The surface this binder covers is mostly helical, edged by short loops, and offers a mix of nonpolar, polar and charged side chains. It belongs to a DUF7709 domain-containing protein, of which the sequence here may be a single domain.

Target: MTKVAGLDQLSVINQKVVGEGEVLPQVVLKDGSQVQTGTVATMLHNIELYNVGQRGQIEEELKIAIPTLVKVGLFDLFQVDEWINGTNAGRTFVGLHAKAYLQQKEQENN

The binder is a nanobody of 114 residues, numbered sequentially along the chain rather than by an antibody convention.

Starting binder: QVQLQESGGGLVQAGGSLRLSCAASGSIFNIEYMGWYRQAPGKQREFVAISFETIKQYAGSVKGRFTISRDNAKNTVYLQMNSLEPEDTAVYYCNVGADYGDYWGQGTQVTVSA

Computed backbone of the complex, before any changes:
């Protein structure tokens, strides 16, 4: 079982999108990777905050989510270039950092 | 506050070239990306090009004709526009993403005559 980067931080961060007392489980995927649930929902919430001008912690929370978002296949369905080529600032931020992460992972595997 | 100073727009004949510049100044901290968008009359603003770290991304309609570059020491982004076509006519906007926000320039008019 391999923790996807940012797991422990996301377990706290993602609580912002659920009600008090709710538990977002961590799950082990078929390839043995452990991921934090609620990460897509939290990303969507943080993109809205980014777009109305919040920065700093919001930027860090979005970056921390990238490894998990990649692992669960978000950018297989929605290619990072689609995020960058639009006019939504938060999508652009996420798309650029995801593209940089994917390029780094590609270099590490070669 | 961040101020963006755009320059380099103007009137050019089809097939010609222009170079746009945008310098960011003021309370800028950790610029992440710099880019260019454009808006033609009666149309929505559209993505043109963006520079982030080693990544340079272009809209399909300008790929091969436009080149984005940055001078990080001057916090300045450039757009070299070659082989201009009348459909490139638009107001071009500089866009900067930094720690304190997402900033837009006032726009510079580019007009390409047939």
């Amino acid at each position: 079982m391999t923790k996807v980067a940012g797991l422990d931080q996301l377990s706290v961060i993602n609580q912002k999108v659920v009600g008090e007392g709710e538990v977002l489980p961590q799950v082990v995927l078929k390839d043995g990777s452990q991921v934090q649930t609620g990460t897509v929902a939290t990303m969507l919430h943080n993109i809205e905050l980014y777009n109305v001008g919040q920065r700093g912690q919001i930027e860090e929370e979005l970056k921390i989510a990238i490894p998990t978002l990649v692992k669960v296949g978000l950018f297989d369905l929605f290619q990072v270039d689609e995020w960058i080529n639009g006019t939504n600032a938060g999508r652009t931020f996420v798309g650029l950092h995801a593209k940089a992460y994917l390029q780094q992972k590609e270099q590490e595997n070669n | 506050q961040v101020q963006l100073q755009e320059s380099g727009g103007g009137l050019v004949q089809a097939g010609g070239s222009l170079r746009l510049s945008c310098a960011a100044s003021g309370s800028i901290f950790n610029i992440e990306y710099m880019g260019w968008y454009r808006q033609a009359p009666g149309k929505q603003r559209e993505f043109v090009a963006i520079s982030f770290e080693t990544i340079k991304q272009y809209a399909g309609s300008v790929k091969g004709r436009f080149t984005i570059s940055r001078d990080n020491a001057k916090n300045t982004v450039y757009l070299q526009m070659n082989s201009l076509e009348p459909e490139d006519t638009a107001v071009y906007y500089c866009n900067v993403g930094a720690d304190y926000g997402d900033y837009w320039g006032q726009g510079t008019q580019v007009t390409v005559s047939a």

Every structure and every change in binding described here is a computational prediction, not an observation. Each trial edits the template, meaning the best design so far. The first template is the starting binder, which the model cannot place on the target with confidence.

Trial 1. What happens with E53I+T54I+D102G, which edits CDR2 and CDR3?

Result: The combination is predicted to be deleterious. Two polar CDR2 side chains become branched hydrocarbons, and CDR3 gives up an acid for flexible glycine. Neither design has a reliable pose, so contacts cannot explain the loss.

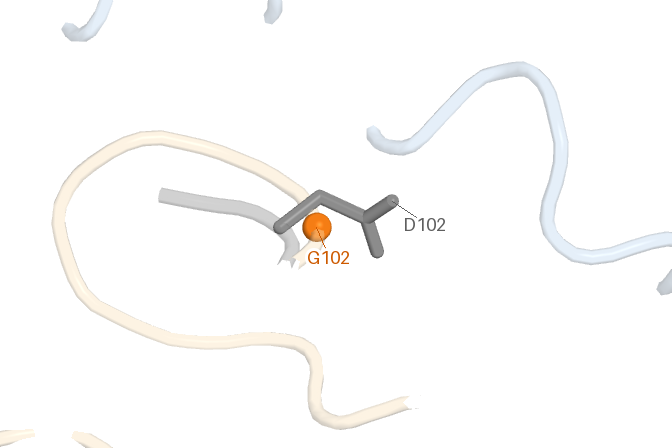
D102G, with the old binder laid onto the new pose and no target residue near enough to draw; close-ups show old side chains in gray, new ones in orange and target residues in blue. Only one of the repeated predictions is pictured each time, with dashes for its possible hydrogen bonds; the text goes by what most predictions agree on, which may be fewer bonds.

Trial 2. How does E32W+F52Y+I55F, with larger aromatic side chains in CDR1 and CDR2, compare?

Result: It underperforms in silico. Aromatic rings can bury a broad surface when they find a matching one, but the binder's placement stays uncertain and no such match can be identified.

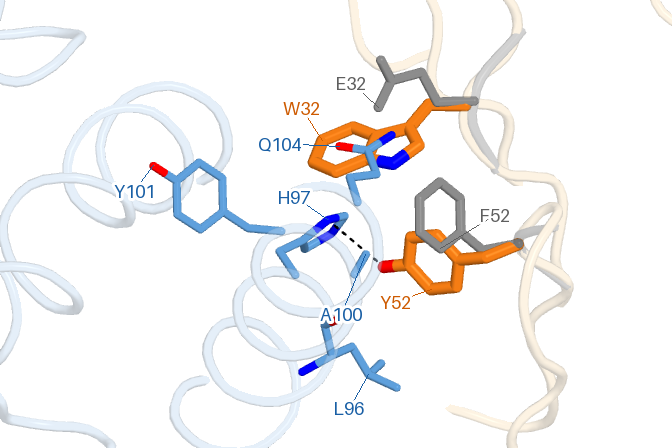
E32W and F52Y near target L96, H97 and A100, with the old binder laid onto the new pose.

Trial 3. What does E53Y do on its own in CDR2?

Result: Predicted affinity falls. With no dependable pose, the cause is unclear, but replacing this acid with a large neutral ring is not enough to help.

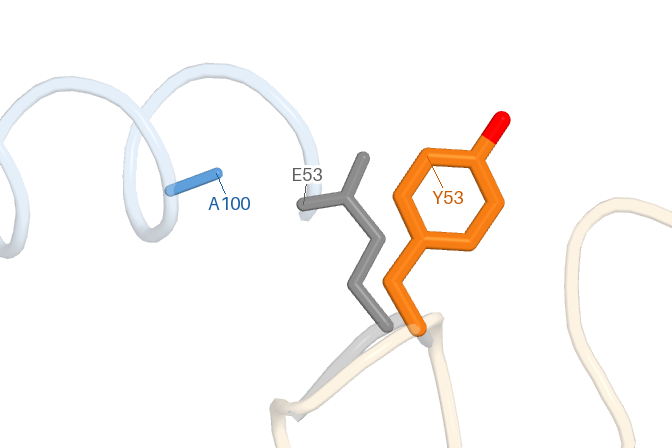
E53Y beside target A100.

Trial 4. What follows from Y33H+I50F+D99E, one edit in each CDR?

Result: The variant underperforms the template in silico. It shrinks a ring in CDR1, adds one in CDR2 and lengthens an acid in CDR3. The pose remains unresolved, and the effects cannot be separated.

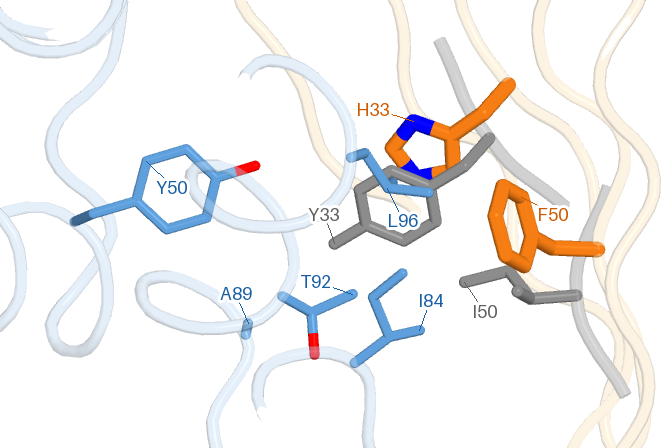
I50F and Y33H with target Y50, I84, A89, T92 and L96.

Trial 5. How does the binder respond to E32L+I55V+D99E?

Result: These edits are predicted to be deleterious. CDR1 trades a charge for a nonpolar side chain, while the CDR2 and CDR3 edits mainly adjust length. There are still no trustworthy contacts to interpret.

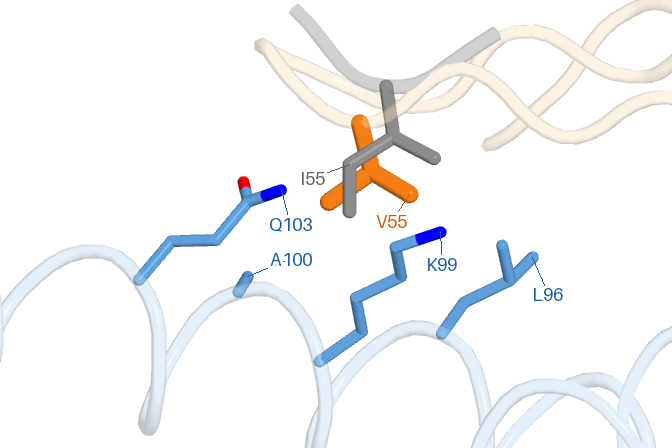
I55V with target L96, K99, A100 and Q103.

Trial 6. What is the effect of I50L+F52Q+D102A?

Result: Computed affinity falls. In CDR2, one side chain changes its branching and a ring becomes a polar amide, while CDR3 loses a negative charge. An uncertain pose leaves open which of these matters.

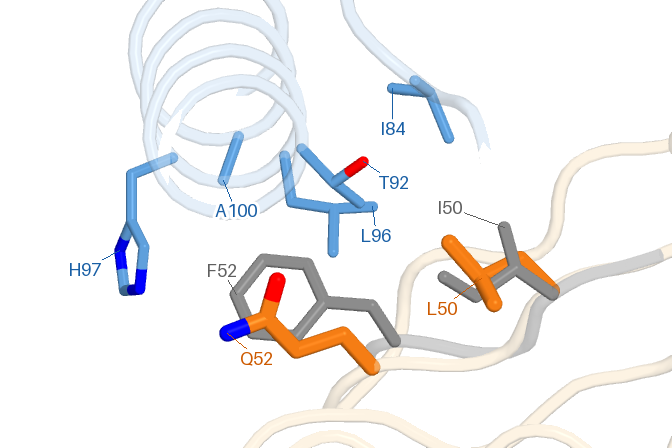
F52Q and I50L with target I84, T92, L96, H97 and A100.

Trial 7. How does F52M+I55L+Y58H, all within CDR2, fare?

Result: It underperforms in silico. Methionine and leucine keep their positions nonpolar with different shapes, and histidine is a smaller, more polar ring than tyrosine. No settled binding mode emerges to explain the outcome.

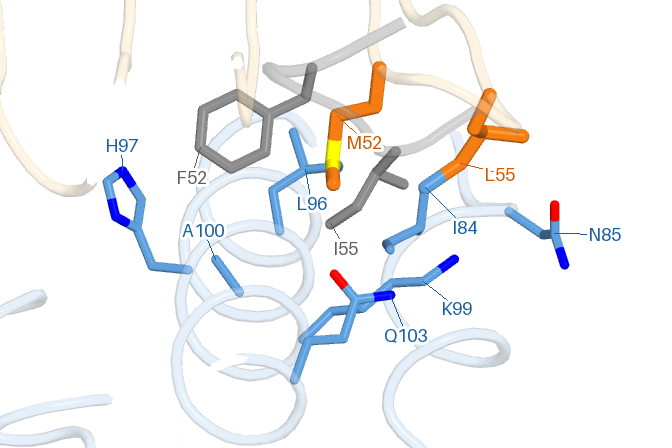
F52M and I55L with target I84, N85, L96, H97, K99, A100 and Q103.

Trial 8. What happens when I50F is made alone?

Result: The edit is predicted to be deleterious. Both residues are hydrophobic, so the bulk or flat shape of phenylalanine may suit this CDR2 position less well, though no reliable pose supports that inference.

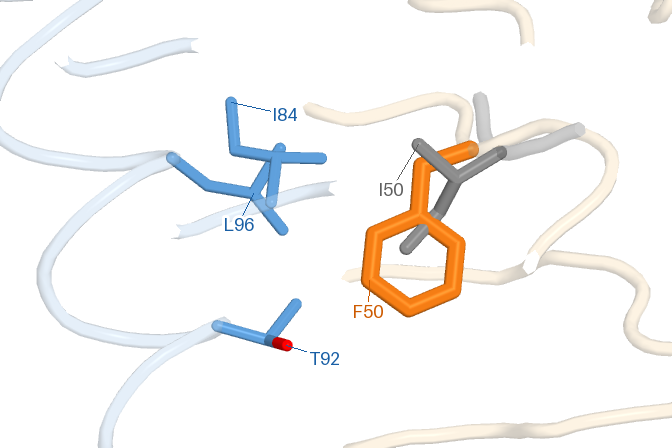
I50F with target I84, T92 and L96.

Trial 9. What does I55R, a positive charge in CDR2, do?

Result: Predicted affinity drops. A compact nonpolar side chain becomes long, flexible and charged. The binder is still not placed convincingly, so size and charge cannot be told apart as causes.

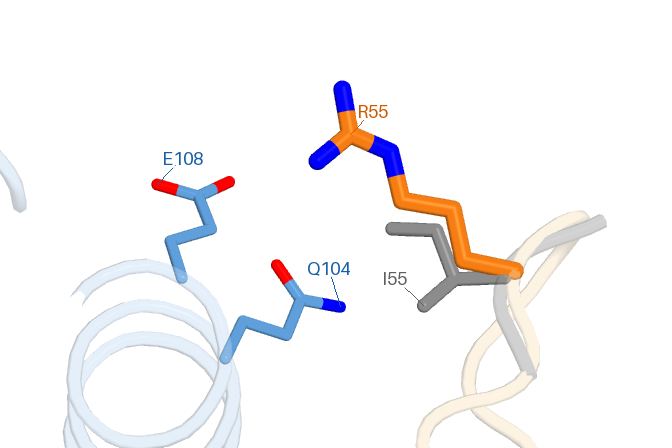
I55R near target Q104 and E108, with the old binder laid onto the new pose.

Trial 10. How does Y33W+A98W+D102I compare with the template?

Result: The variant underperforms in silico. It adds considerable hydrophobic bulk to CDR1 and CDR3 and removes an acid, without yielding a pose that can be trusted.

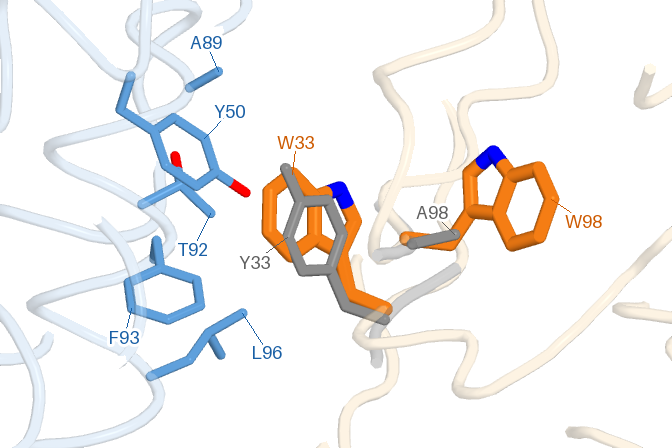
Y33W and A98W with target Y50, A89, T92, F93 and L96.

Trial 11. What comes of G101R in CDR3?

Result: It is predicted to be deleterious. Replacing glycine restricts the backbone, and arginine adds bulk and charge. Any of these could matter, and the uncertain pose does not decide among them. The starting binder remains the template.

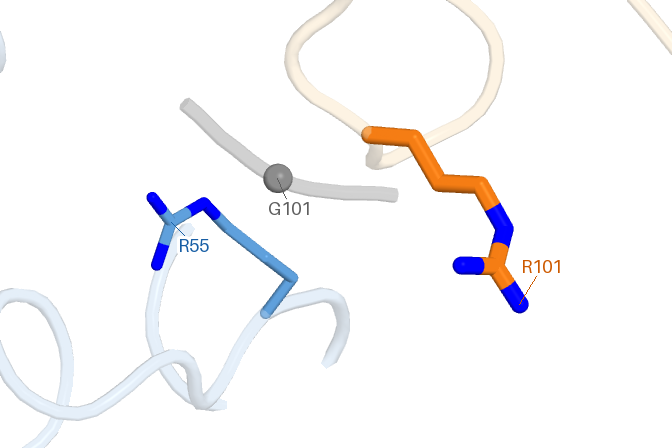
G101R beside target R55.

Trial 12. What is the effect of E53Q in CDR2?

Result: Predicted affinity rises, and E53Q is carried forward. The binder now has a credible pose, in which its Q53 just grazes target A100. So light a contact hardly explains the gain. Glutamine keeps the size and polarity of glutamate without the charge. Since E53Y also removes the charge and underperforms, the inference is that this position prefers a neutral side chain of about the original shape.

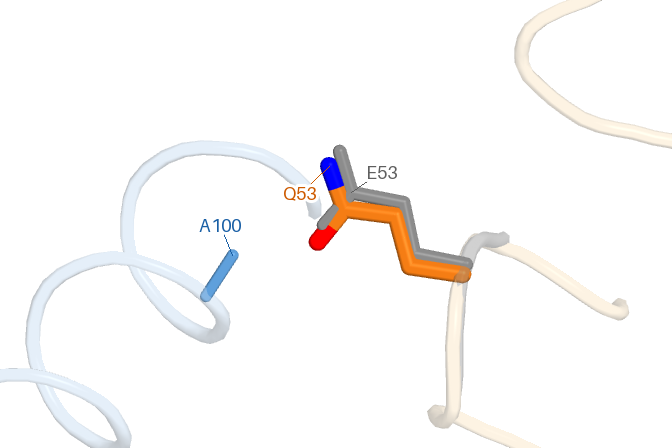
E53Q beside target A100.

Trial 13. How does E32D+K56L+G97K, spread over all three CDRs, fare?

Result: It outperforms the template in silico by a wide margin, and all three edits are carried forward. Binder G97 has no steady contact, whereas K97 packs against target Y50 and forms a salt bridge with target E59, despite lying near the positive target R55. Lysine suits such a spot because its hydrocarbon stem can rest on a ring while its tip pairs with an acid. Elsewhere in CDR3, binder D102 gains a salt bridge with target R55, and binder D99 no longer sits near the like charge of target E59.

Binder D32 behaves as E32 does, hydrogen bonding to target H97 while lying close to target E59. Binder position 56 has no lasting contact as either lysine or leucine. Better charge pairing around CDR3 is a plausible explanation, but no variant isolates G97K, so the gain belongs to the set.

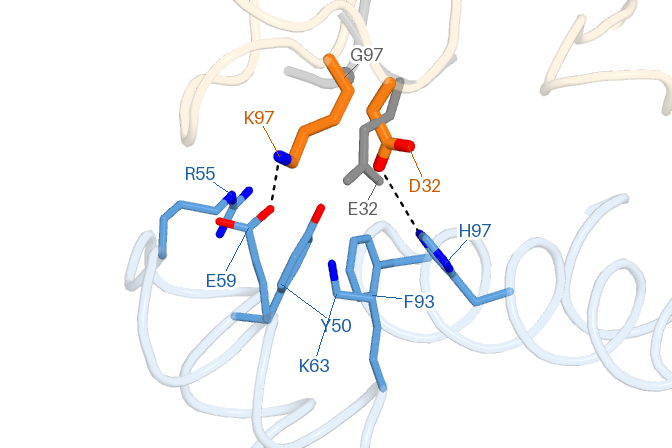
E32D and G97K with target Y50, R55, E59, K63, F93 and H97.

Trial 14. What happens with F52E+Y58F+Y100F?

Result: Predicted affinity falls sharply, and the model can no longer place the binder reliably. In the template, binder F52 lies against target L96 and H97, binder Y58 brushes target N85, and binder Y100 rests on target G56 and E59. A charged glutamate beside a leucine is a likely problem, since burying a charge is costly. Both tyrosines also lose their hydroxyls, however, so F52E cannot take the blame alone.

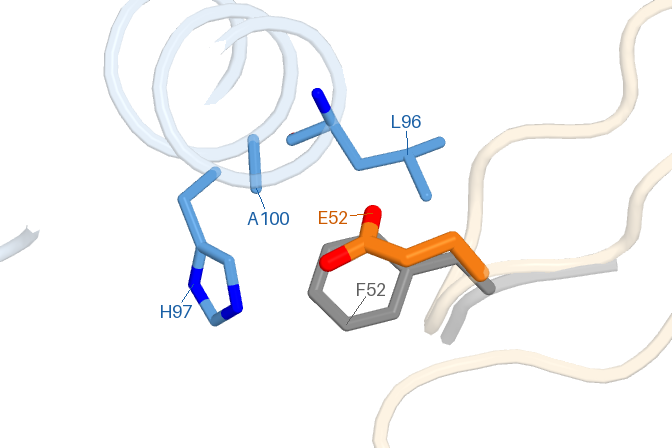
F52E near target L96, H97 and A100, with the variant laid onto the earlier design's pose.

Trial 15. How does the template respond to Y33G+F52M+Q57D?

Result: The set is predicted to be strongly deleterious, and the binder adopts a different pose. Binder Y33 packs against target T92 and L96, contacts that glycine gives up. Binder M52 keeps target L96, loses H97 and reaches Y50, A89, T92 and F93. Binder Q57 packs on target I84 and N85 and hydrogen bonds to target N85 and K99, whereas D57 lies against target L96 and K99 and forms a salt bridge with the latter. New contacts in a shifted pose apparently do not make up for the arrangement they replace.

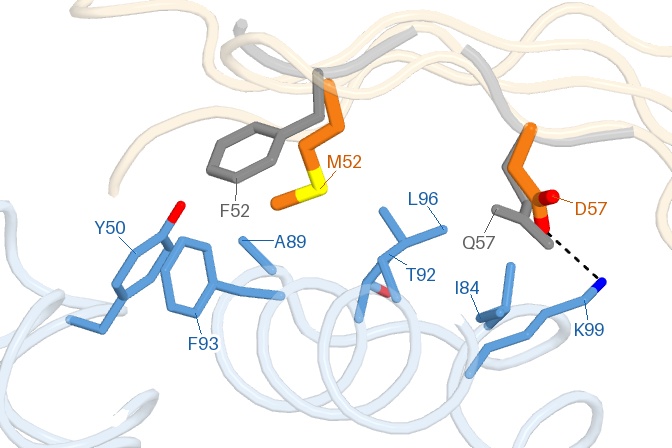
Q57D and F52M with target Y50, I84, A89, T92, F93, L96 and K99, with the old binder laid onto the new pose.

Trial 16. What does I55V do on its own in CDR2?

Result: It underperforms heavily in silico. Binder I55 packs against target K99, A100 and Q103. Valine, one carbon shorter, keeps K99 and A100 but no longer packs on Q103, and a new hydrogen bond from binder T54 to target Q103 does not compensate. The reach and shape of isoleucine seem to matter, consistent with the losses in every other variant at this position, although the drop is larger than so small a contact change would suggest.

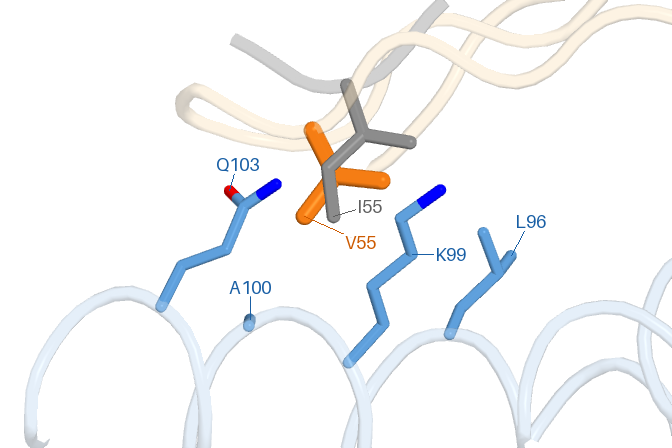
I55V with target L96, K99, A100 and Q103.

Trial 17. What is the effect of Y33F in CDR1?

Result: The edit is predicted to be neutral, and the template keeps its tyrosine. Binder Y33 touches target T92 and L96, while F33 retains only L96. The hydroxyl and the T92 contact therefore appear dispensable. The six-membered ring may be what counts, since variants with histidine, tryptophan or glycine here all underperform, though each carries other edits.

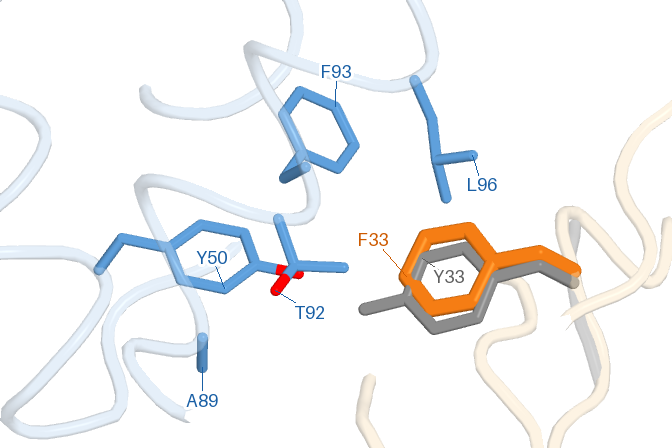
Y33F with target Y50, A89, T92, F93 and L96.

Trial 18. How does F52V+Y100E+D102N compare?

Result: Computed affinity falls steeply, and the pose changes. Binder position 52 leaves target L96 and H97 for N85 and G86. Binder Y100 packs on target G56 and E59, but E100 finds no steady partner, perhaps because an acid is unwelcome beside target E59. Binder D102 has a salt bridge with target R55, whereas neutral N102 hydrogen bonds to target D81. Two aromatic contacts and a charge pair go together, so their shares of the loss are unknown.

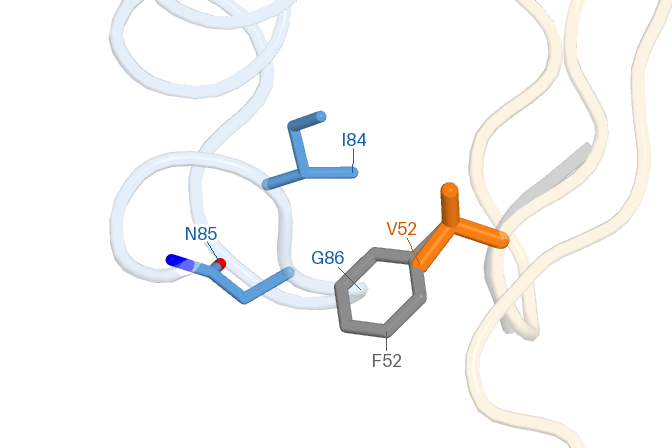
F52V near target I84, N85 and G86, with the old binder laid onto the new pose.

Trial 19. What follows from D32N+Y33H+I50P?

Result: The combination is predicted to be highly deleterious, and no dependable pose remains. In the template, binder D32 hydrogen bonds to target H97, binder Y33 covers target T92 and L96, and binder I50 also packs on target L96. Asparagine could ease repulsion from target E59, but histidine makes the L96 contact more polar, and proline may distort the CDR2 backbone. Which edit dominates is unresolved.

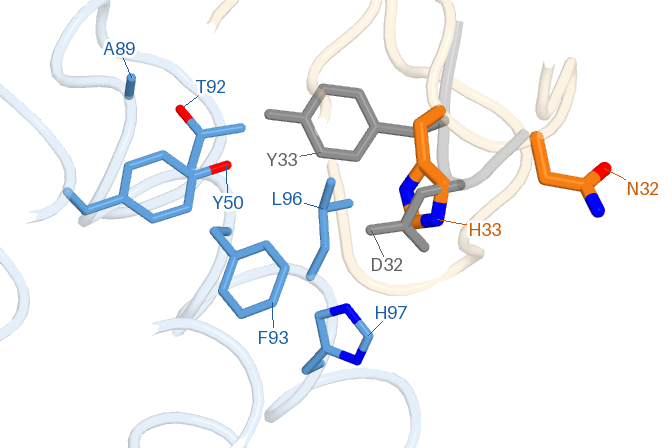
Y33H and D32N near target Y50, A89, T92, F93, L96 and H97, with the variant laid onto the earlier design's pose.

The best design overall is the one from trial 13, carrying E32D+E53Q+K56L+G97K. It far outperforms the starting binder in silico, and its interface is predicted with moderate confidence.

Final binder: QVQLQESGGGLVQAGGSLRLSCAASGSIFNIDYMGWYRQAPGKQREFVAISFQTILQYAGSVKGRFTISRDNAKNTVYLQMNSLEPEDTAVYYCNVKADYGDYWGQGTQVTVSA

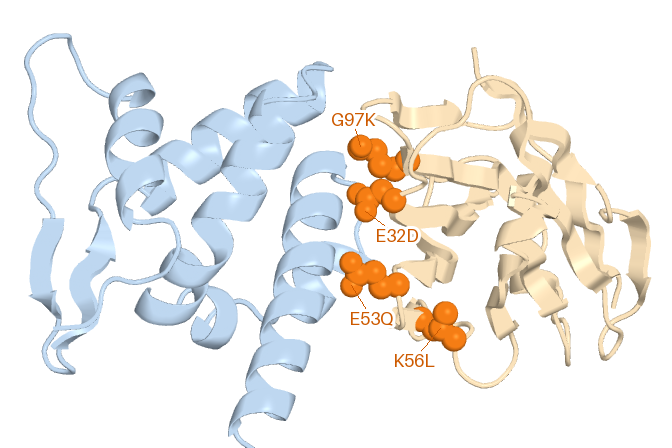
The whole final complex, with the target in pale blue, the binder in pale orange and the side chains that differ from the start as orange spheres.

The predictions favor a binder that covers target L96 with closely fitting nonpolar side chains: tyrosine or phenylalanine at binder position 33, isoleucine at 50 and phenylalanine at 52. Farther along that helix, they favor isoleucine at binder 55 against target K99, A100 and Q103, and neutral glutamine at binder 53. Around this core, binder D32 hydrogen bonds to target H97 and binder Q57 to target N85 and K99, while the binder's framework residues Y37 and F47, never edited here, rest on target T87 and N85 respectively.

At the charged patch, the favored design pairs binder K97 with target E59 and binder D102 with target R55, and lays binder Y100 against target G56 and E59. These CDR3 preferences rest on combined edits and are less certain individually. The predictions argue against shortening binder I55 or making it arginine, against a bulky ring at binder 50 or 53, and against arginine at binder 101. They also disfavor sets of edits that put small or polar residues in place of those covering target L96, even when a shifted pose offers new contacts.